# Minibinder swaps against a DUF5615 domain-containing protein

The target is a DUF5615 domain-containing protein from Candidatus Bathyarchaeota archaeon.

Target sequence: MRGTPTILIDAMLSPLLVGCLKALGYEESYHIKDIFSIDVSDDVIKSFIEEHSAIFITKDRKHFNGIRNGYVILLKDGRFEDELREVLRSLTDIGYPPKLDWVKIESYTSSP

Starting binder sequence: MKLKISKKEFKEIKKEAKEVSDLAKKARKNAKDKKTKKAIKVVFALYALAELAEELNNQEDKKLVKRGLKLLEKFKKVLKKLS

Predicted starting complex, target first:
């Protein structure tokens, strides 16, 4: 049984990605600028990932290798839609498929 | 028990989801209220799920897919007011 993962989204990625993940049940999703100053060092980010067993989503192929706890999802450049799809694929592959709260999602519609 | 969705059905679902997603992109600039902004995010999320499900040939519960399509139609009506 798994709880909701902590997801941290790197500064070069859109904060819209956080909102979409929350809509899909990933309630513990954060953009870096929600937690840290814009000039946060990679070492501080690495420590956060390891301390929280977090899933870090980034395009940075160089600076987040060798983490001892947590996970890194590496994205290629692409349209927002492609990035979101690849994040969802990766989360599902590592055991965190989206969990939709249909009642909550349906509450965002107009009355018919 | 899950009922399989054919590849033809997935393509139709993806087409509808993309249409609503394109409307959401257009409407996003005019969205004022929190509920509408969340609806737009849900549309983007549902489109991504539709593409992922087709790509993986995943056999989703047909009942849940019908529920999602119904939501997309409701969101489409809301989003047209903003575009």
């Amino acid at each position: 049984m798994r709880g909701t993962p902590t997801i941290l989204i790197d500064a070069m990625l859109s904060p819209l990605l956080v909102g979409c993940l929350k809509a899909l049940g990933y309630e513990e999703s954060y953009h870096i600028k929600d937690i840290f100053s814009i000039d946060v060092s990679d070492d501080v980010i690495k420590s956060f990932i390891e301390e929280h067993s977090a899933i870090f989503i980034t395009k940075d192929r160089k600076h987040f290798n060798g983490i001892r706890n947590g996970y890194v999802i590496l994205l290629k450049d692409g349209r927002f839609e492609d990035e979101l799809r690849e994040v969802l694929r990766s989360l599902t592959d590592i055991g965190y498929p989206p969990k939709l709260d249909w009642v909550k999602i349906e509450s965002y519609t107009s009355s018919p | 028990m899950k009922l399989k969705i054919s590849k033809k059905e997935f393509k139709e679902i993806k087409k509808e989801a993309k249409e609503v997603s394109d409307l959401a992109k257009k409407a996003r600039k005019n969205a004022k209220d929190k509920k509408t902004k969340k609806a737009i995010k849900v549309v983007f999320a549902l489109y991504a799920l539709a593409e992922l499900a087709e790509e993986l040939n995943n056999q989703e519960d047909k009942k849940l897919v019908k529920r999602g399509l119904k939501l997309l139609e409701k969101f489409k009506k809301v989003l047209k007011k903003l575009s």

All structures and effects on binding described here are computed predictions, not measurements.

## Glu51→Ser

Glu51, on the binder's helix 2, forms a salt bridge with the target's Arg85. The mutant is a poorer predicted binder than the template (the best design so far, here the starting one). Serine still touches Arg85 but cannot pair with its charge, which probably explains the loss.

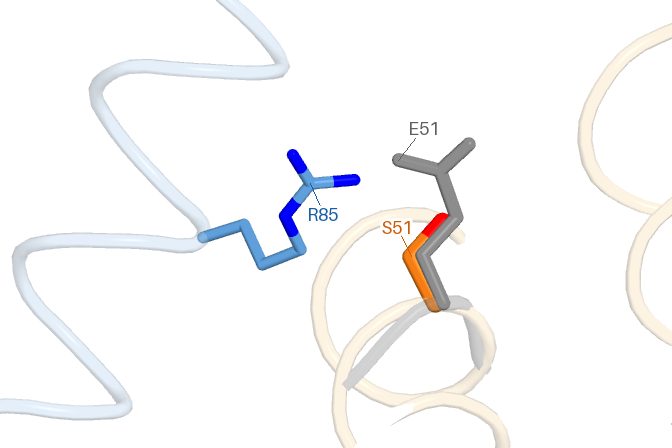
Glu51→Ser beside the target's Arg85, with the old side chain in gray, the new one in orange and target residues in blue. The close-ups each come from a single predicted structure, whose polar contacts are dashed; only those that persist from model to model count as bonds in the text.

## Leu56→Met

Leu56, on helix 2, has no consistent contact with the target. Predicted affinity is essentially unchanged, and the template stays. Methionine only grazes the target's Asp93, while the binder's Leu64 loses touch with the target's Trp102.

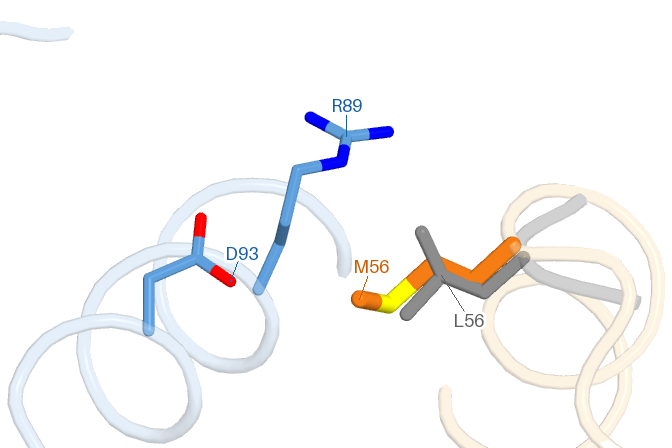
Leu56→Met with the target's Arg89 and Asp93.

## Phe44→Gly

Phe44, on helix 2, rests against the target's Leu16 and Cys20. The swap is expected to reduce affinity sharply, and the complex can no longer be modelled reliably. Glycine likely both uncovers a hydrophobic patch and weakens the binder's helix.

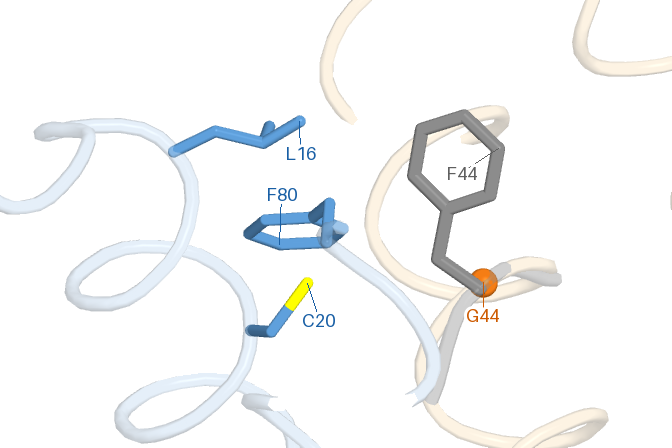
Phe44→Gly with the target's Leu16, Cys20 and Phe80.

## Glu51→Asp

This swap shortens the acid that pairs with the target's Arg85. The mutant is a comparable predicted binder and is not adopted. Aspartate keeps the salt bridge and lies against the arginine, suggesting that charge matters more than length here.

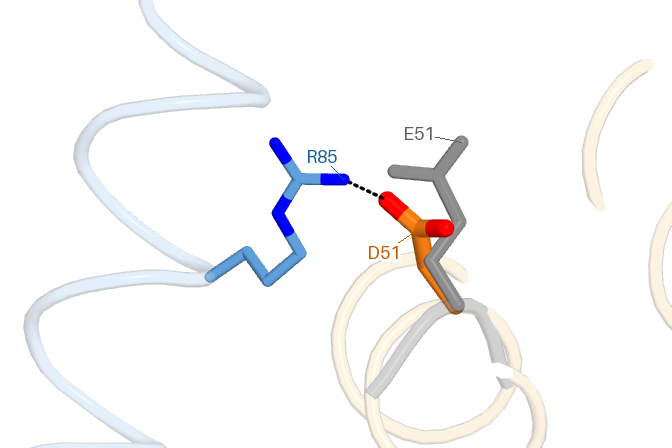
Glu51→Asp with the target's Arg85.

## Lys41→Glu + Glu51→Ser + Leu64→Gln

On helix 2, Lys41 touches the target's Leu16 and Gly19, and Glu51 pairs with its Arg85. Leu64, on helix 3, lies against its Trp102. Together the swaps are expected to enhance affinity, and this mutant becomes the template.

Glu41 now meets the target's Gly19 and Cys20, Ser51 only brushes Arg85, and Gln64 adds a hydrogen bond to Trp102 while still packing against it. Since Ser51 alone is unfavorable, the gain probably comes from one or both of the other swaps.

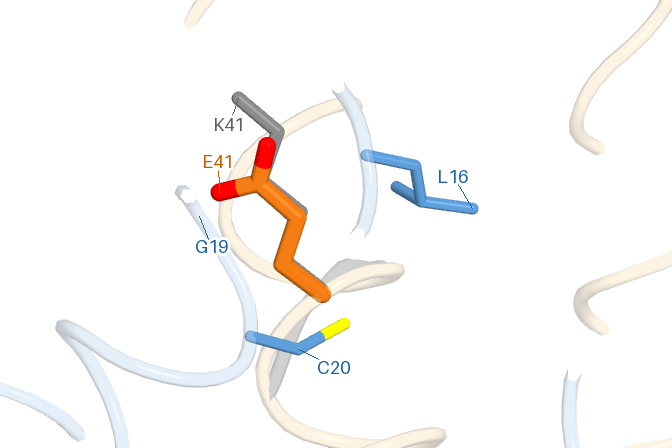
Lys41→Glu with the target's Leu16, Gly19 and Cys20.

## Val42→Thr

Val42, on helix 2, contacts the target's Ile105 and Tyr108. The mutant is a much better predicted binder and takes over as the template. Threonine, similar in shape but carrying a hydroxyl, keeps only the Ile105 contact. The contacts do not explain so large a gain.

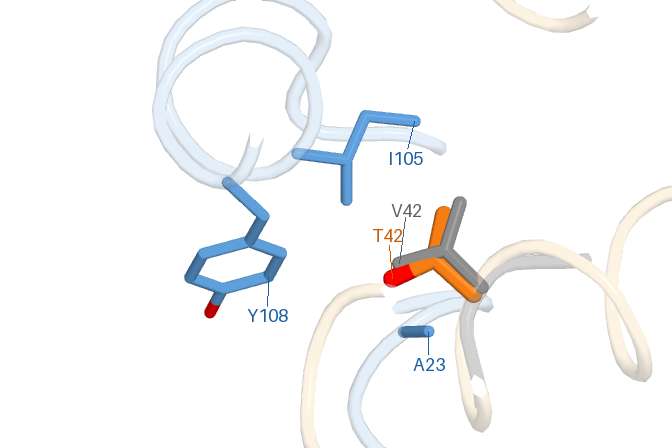
Val42→Thr with the target's Ala23, Ile105 and Tyr108.

## Glu41→Leu + Leu52→Trp + Arg67→Ile

Glu41 touches the target's Gly19 and Cys20, and Leu52, also on helix 2, sits against its Arg85, Leu88 and Arg89. Arg67, on helix 3, lies on the target's Trp102 and pairs with Glu106. A large drop in affinity is predicted, with no dependable binding pose. Crowding by tryptophan and the lost salt bridge are plausible causes, but cannot be separated.

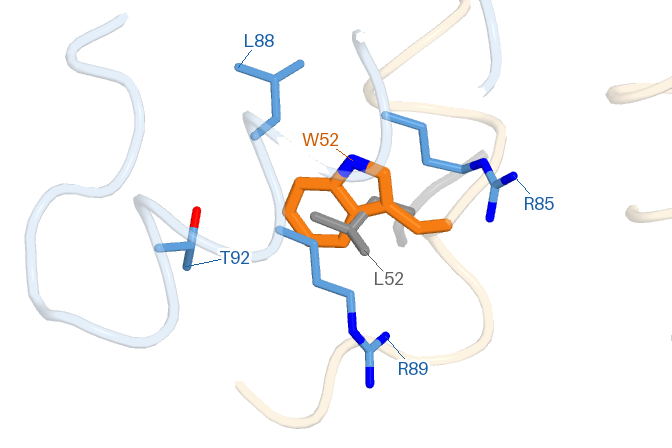
Leu52→Trp with the target's Arg85, Leu88, Arg89 and Thr92.

## Arg28→Leu

Arg28 extends from helix 1 to the target's Leu16. Leucine here makes a far poorer predicted binder. It hardly reaches Leu16, so arginine's length may be what counts. Contacts also shift along helix 2, where Ser51 loses the hydrogen bond it makes to the target's Arg85 in the template.

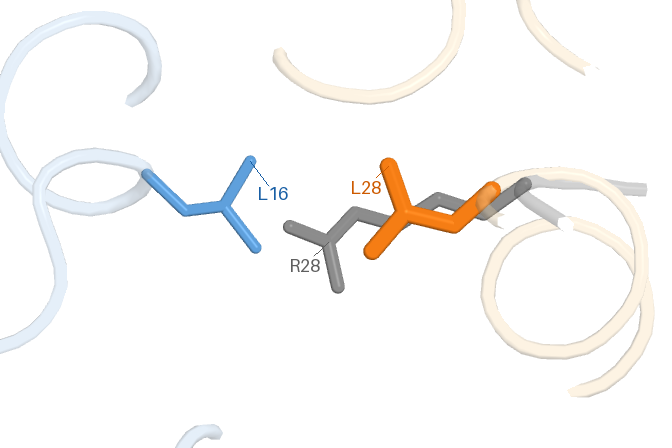
Arg28→Leu with the target's Leu16.

## Ser51→Arg + Glu55→Trp + Phe75→Trp

On helix 2, Ser51 hydrogen-bonds to the target's Arg85, and Glu55 pairs with both Arg85 and Arg89. Phe75, on helix 3, touches the target's Tyr108 and Thr109. The combination is expected to reduce affinity greatly, and its placement on the target is uncertain. Adding a positive charge and removing an acid beside two arginines probably hurts, though the larger ring at position 75 may contribute.

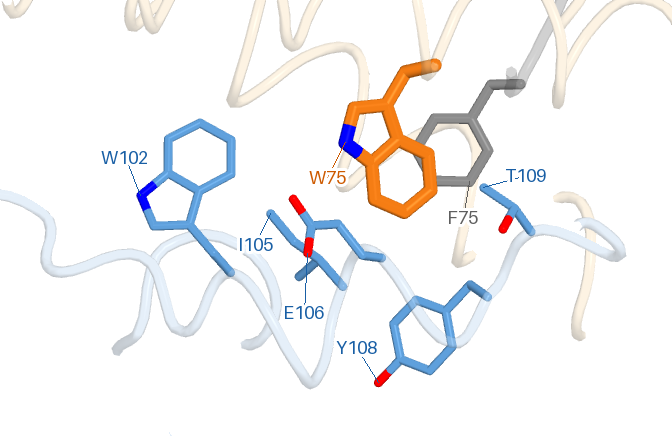
Phe75→Trp with the target's Trp102, Ile105, Glu106, Tyr108 and Thr109, the mutant overlaid on the template's pose.

## Leu49→Ala

Leu49, on helix 2, packs against the target's Leu88. Predicted affinity falls steeply. Alanine makes only glancing contact with the target's Leu24 and Leu88, likely leaving a hydrophobic gap. Other contacts rearrange too, and the binder's Lys25 loses its salt bridge to the target's Glu81.

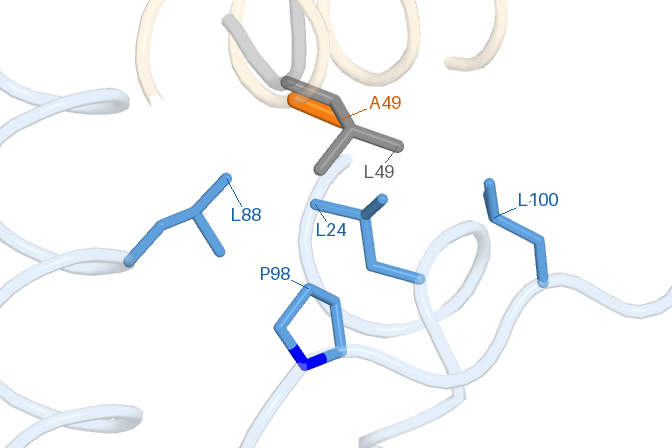
Leu49→Ala with the target's Leu24, Leu88, Pro98 and Leu100.

## Lys35→Tyr + Lys38→Met + Gly68→Leu

Both lysines, on helix 2, lie against the target's Tyr108, while Gly68, on helix 3, skims its Trp102. This mutant is a much poorer predicted binder. Tyr35 and Met38 keep the Tyr108 contact, Tyr35 also reaches the target's Pro112, and Leu68 still only skims Trp102. The binder's Ser51 loses its hydrogen bond, but the contacts point to no clear cause.

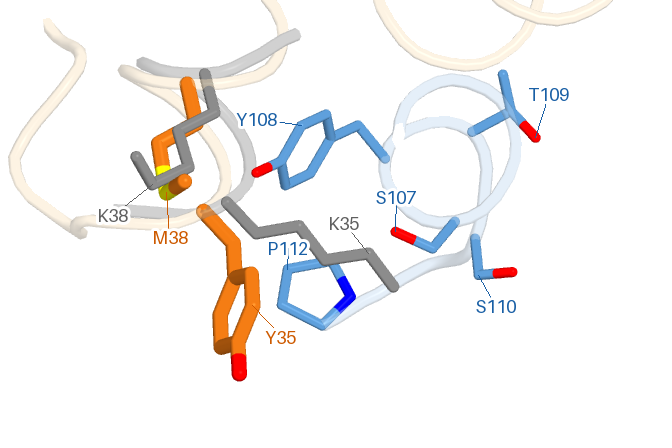
Lys35→Tyr + Lys38→Met with the target's Ser107, Tyr108, Thr109, Ser110 and Pro112.

## Lys38→Glu + Glu41→Lys + Leu52→Val

Along helix 2, Lys38 touches the target's Tyr108, Glu41 its Gly19 and Cys20, and Leu52 its Arg85, Leu88 and Arg89. The swaps are expected to reduce affinity substantially. Glu38 retains Tyr108, but Lys41 lets go of Cys20 and the shorter Val52 misses Arg89. Thinner packing may be responsible, although no swap is isolated.

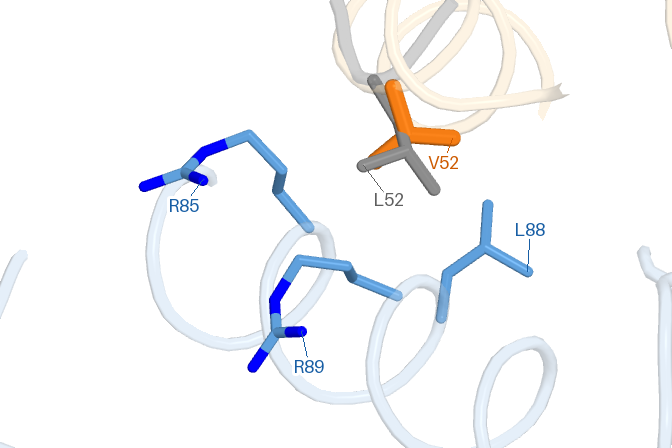
Leu52→Val with the target's Arg85, Leu88 and Arg89.

## Lys37→Leu

Lys37, on helix 2, makes no lasting contact with the target. The mutant is a far poorer predicted binder. Leucine makes no lasting contact either, and the only changes elsewhere are added packing by the binder's Glu41 and Leu46. The contacts leave this result unexplained.

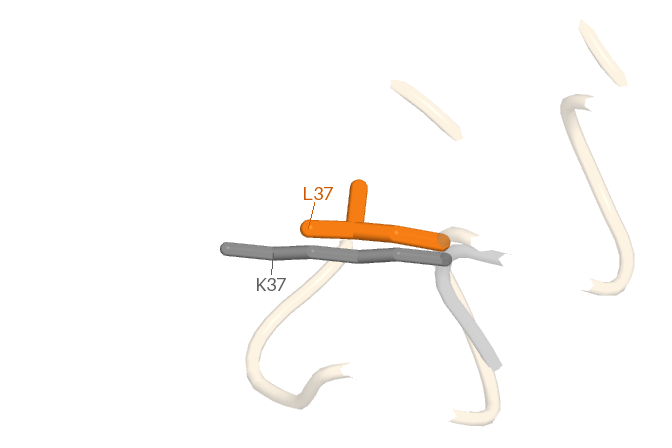
Lys37→Leu, with no target residue close enough to be drawn.

## Arg67→Trp

Arg67 lies along the target's Trp102 and forms a salt bridge with its Glu106. The swap is expected to reduce affinity severely. Tryptophan touches both residues but cannot pair with the acid. The binder's Lys74 picks up a salt bridge to Glu106, apparently without replacing what a flexible, charged side chain offers at position 67.

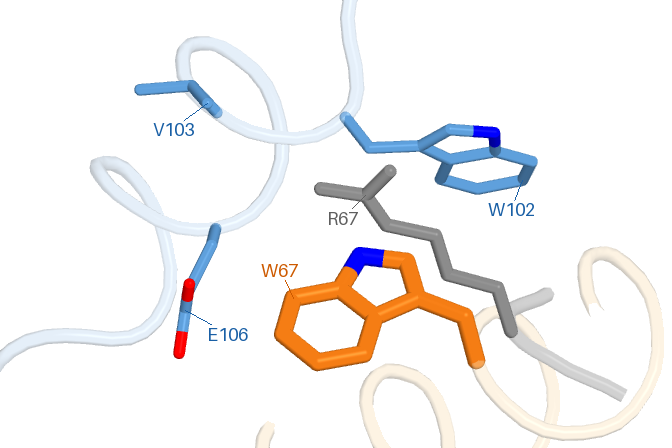
Arg67→Trp with the target's Trp102, Val103 and Glu106.

## Glu55→Leu

Glu55 forms salt bridges with the target's Arg85 and Arg89. With leucine, the design is a much poorer predicted binder. The new side chain just brushes Arg85 and other contacts hold, so the lost charge pairing is the likely reason.

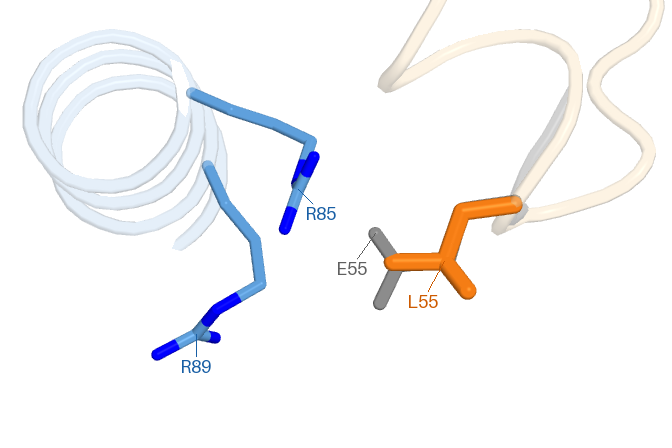
Glu55→Leu with the target's Arg85 and Arg89.

## Arg28→Glu + Lys35→Arg + Glu55→Gly

Arg28 touches the target's Leu16, Lys35 touches its Tyr108, and Glu55 pairs with its Arg85 and Arg89. Affinity is expected to fall a long way. Glu28 scarcely meets Leu16, Gly55 makes no consistent contact, and Arg35 trades Tyr108 for a hydrogen bond to the backbone of the target's Ser107. The result echoes the single swaps at positions 28 and 55, and leaves Arg35's own effect unknown.

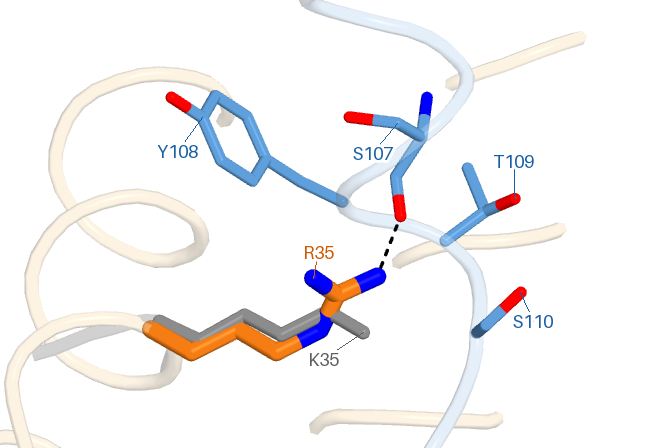
Lys35→Arg with the target's Ser107, Tyr108, Thr109 and Ser110.

## Asp61→Phe

Asp61, on helix 3, has no regular contact with the target. This swap is expected to enhance affinity, and the mutant becomes the template. The ring settles against the target's Thr92, Pro97 and Pro98, probably helping by covering largely nonpolar surface that aspartate leaves unused.

Elsewhere, the binder's Ala39 gains contact with the target's Tyr108, and Leu71 gains a backbone hydrogen bond to its Thr109. Ser51 loses its hydrogen bond to Arg85, so that bond appears dispensable.

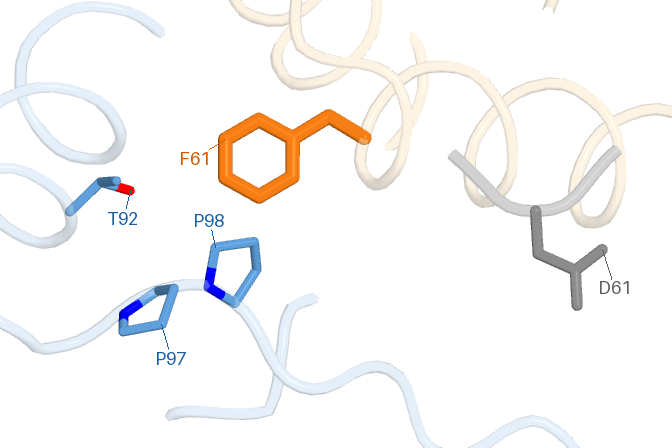
Asp61→Phe with the target's Thr92, Pro97 and Pro98, the earlier binder overlaid on the mutant's pose.

## Leu72→Phe

Leu72, on helix 3, touches the target's Thr109. Predicted affinity hardly moves, so the template keeps leucine. Phenylalanine adds contact with the target's Ile105, but the binder's Leu71 loses its backbone hydrogen bond, and the two effects may cancel.

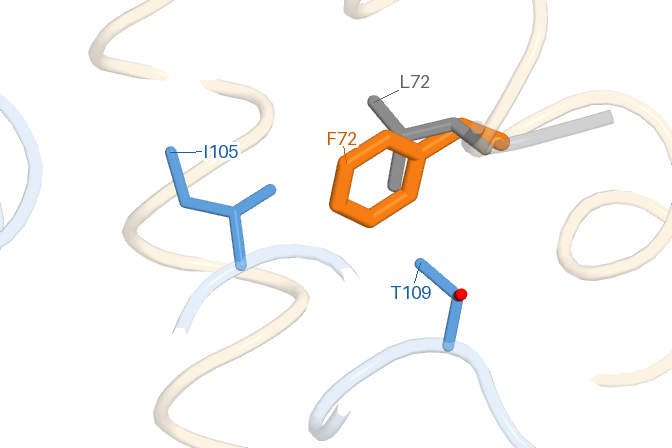
Leu72→Phe with the target's Ile105 and Thr109.

## Leu52→Asn

In this template, Leu52 packs against the target's Leu88 and Arg89. The mutant is a far poorer predicted binder. Asparagine keeps Arg89 and hydrogen-bonds to the backbone of Arg85, but gives up Leu88, while the binder's Phe61, Leu71 and Leu72 also lose contacts. A polar bond seems a poor substitute for leucine's hydrophobic fit.

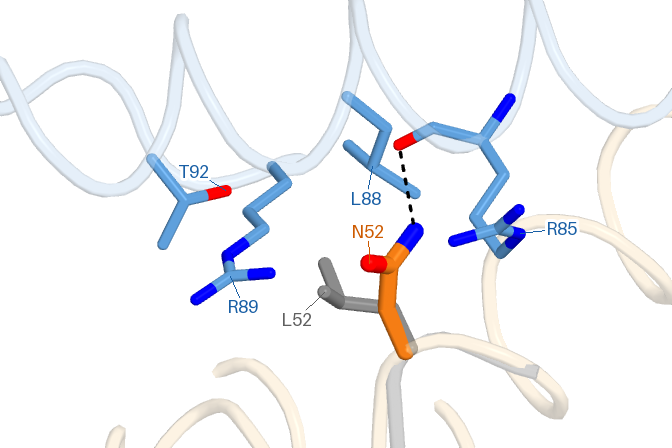
Leu52→Asn with the target's Arg85, Leu88, Arg89 and Thr92.

## The resulting design

The best design carries Lys41→Glu + Val42→Thr + Glu51→Ser + Asp61→Phe + Leu64→Gln. It is a much better predicted binder than the starting design, and its interface is modelled with confidence.

Final binder sequence: MKLKISKKEFKEIKKEAKEVSDLAKKARKNAKDKKTKKAIETVFALYALASLAEELNNQEFKKQVKRGLKLLEKFKKVLKKLS

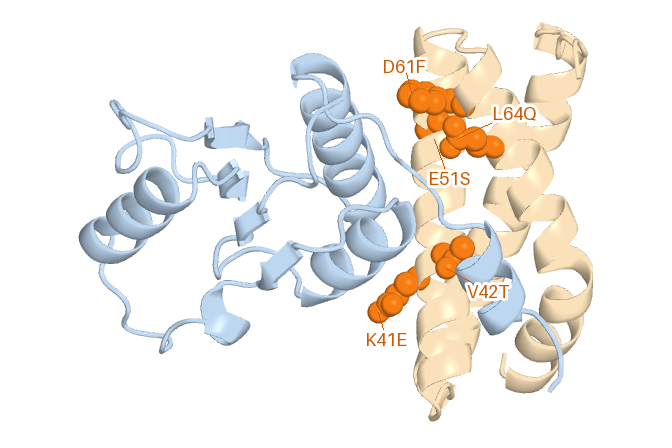
The whole final complex, with the target in pale blue, the binder in pale orange and side chains that differ from the start as orange spheres.

## What the predictions favor for this target

The predictions favor a hydrophobic center on the binder's helix 2. Phe44 covers the target's Leu16 and Cys20, Leu49 meets its Leu88 and Leu100, and Leu52 meets its Leu88 and Arg89. Ala45 and Ala48, which touch the target's Leu24 and Leu84, are untested. On helix 3, an aromatic ring at position 61 extends the packing to the target's Thr92, Pro97 and Pro98.

Around that center, polar and charged side chains are favored. Glu55 supplies an acid for the target's Arg89, while long arginines at positions 28 and 67 reach its Leu16 and Trp102. Threonine is strongly preferred to valine at position 42, beside the target's Ile105. Glu41 and Gln64 are supported only as part of a combination. Ser51 arrives with them, but single swaps favor an acid facing the target's Arg85, so restoring one is worth testing.

The predictions argue against shrinking Phe44 or Leu49, making position 52 polar, or removing the acid at position 55. They also disfavor the hydrophobic replacements tried for Arg28, Arg67 and Lys37, even though Lys37 has no consistent contact with the target.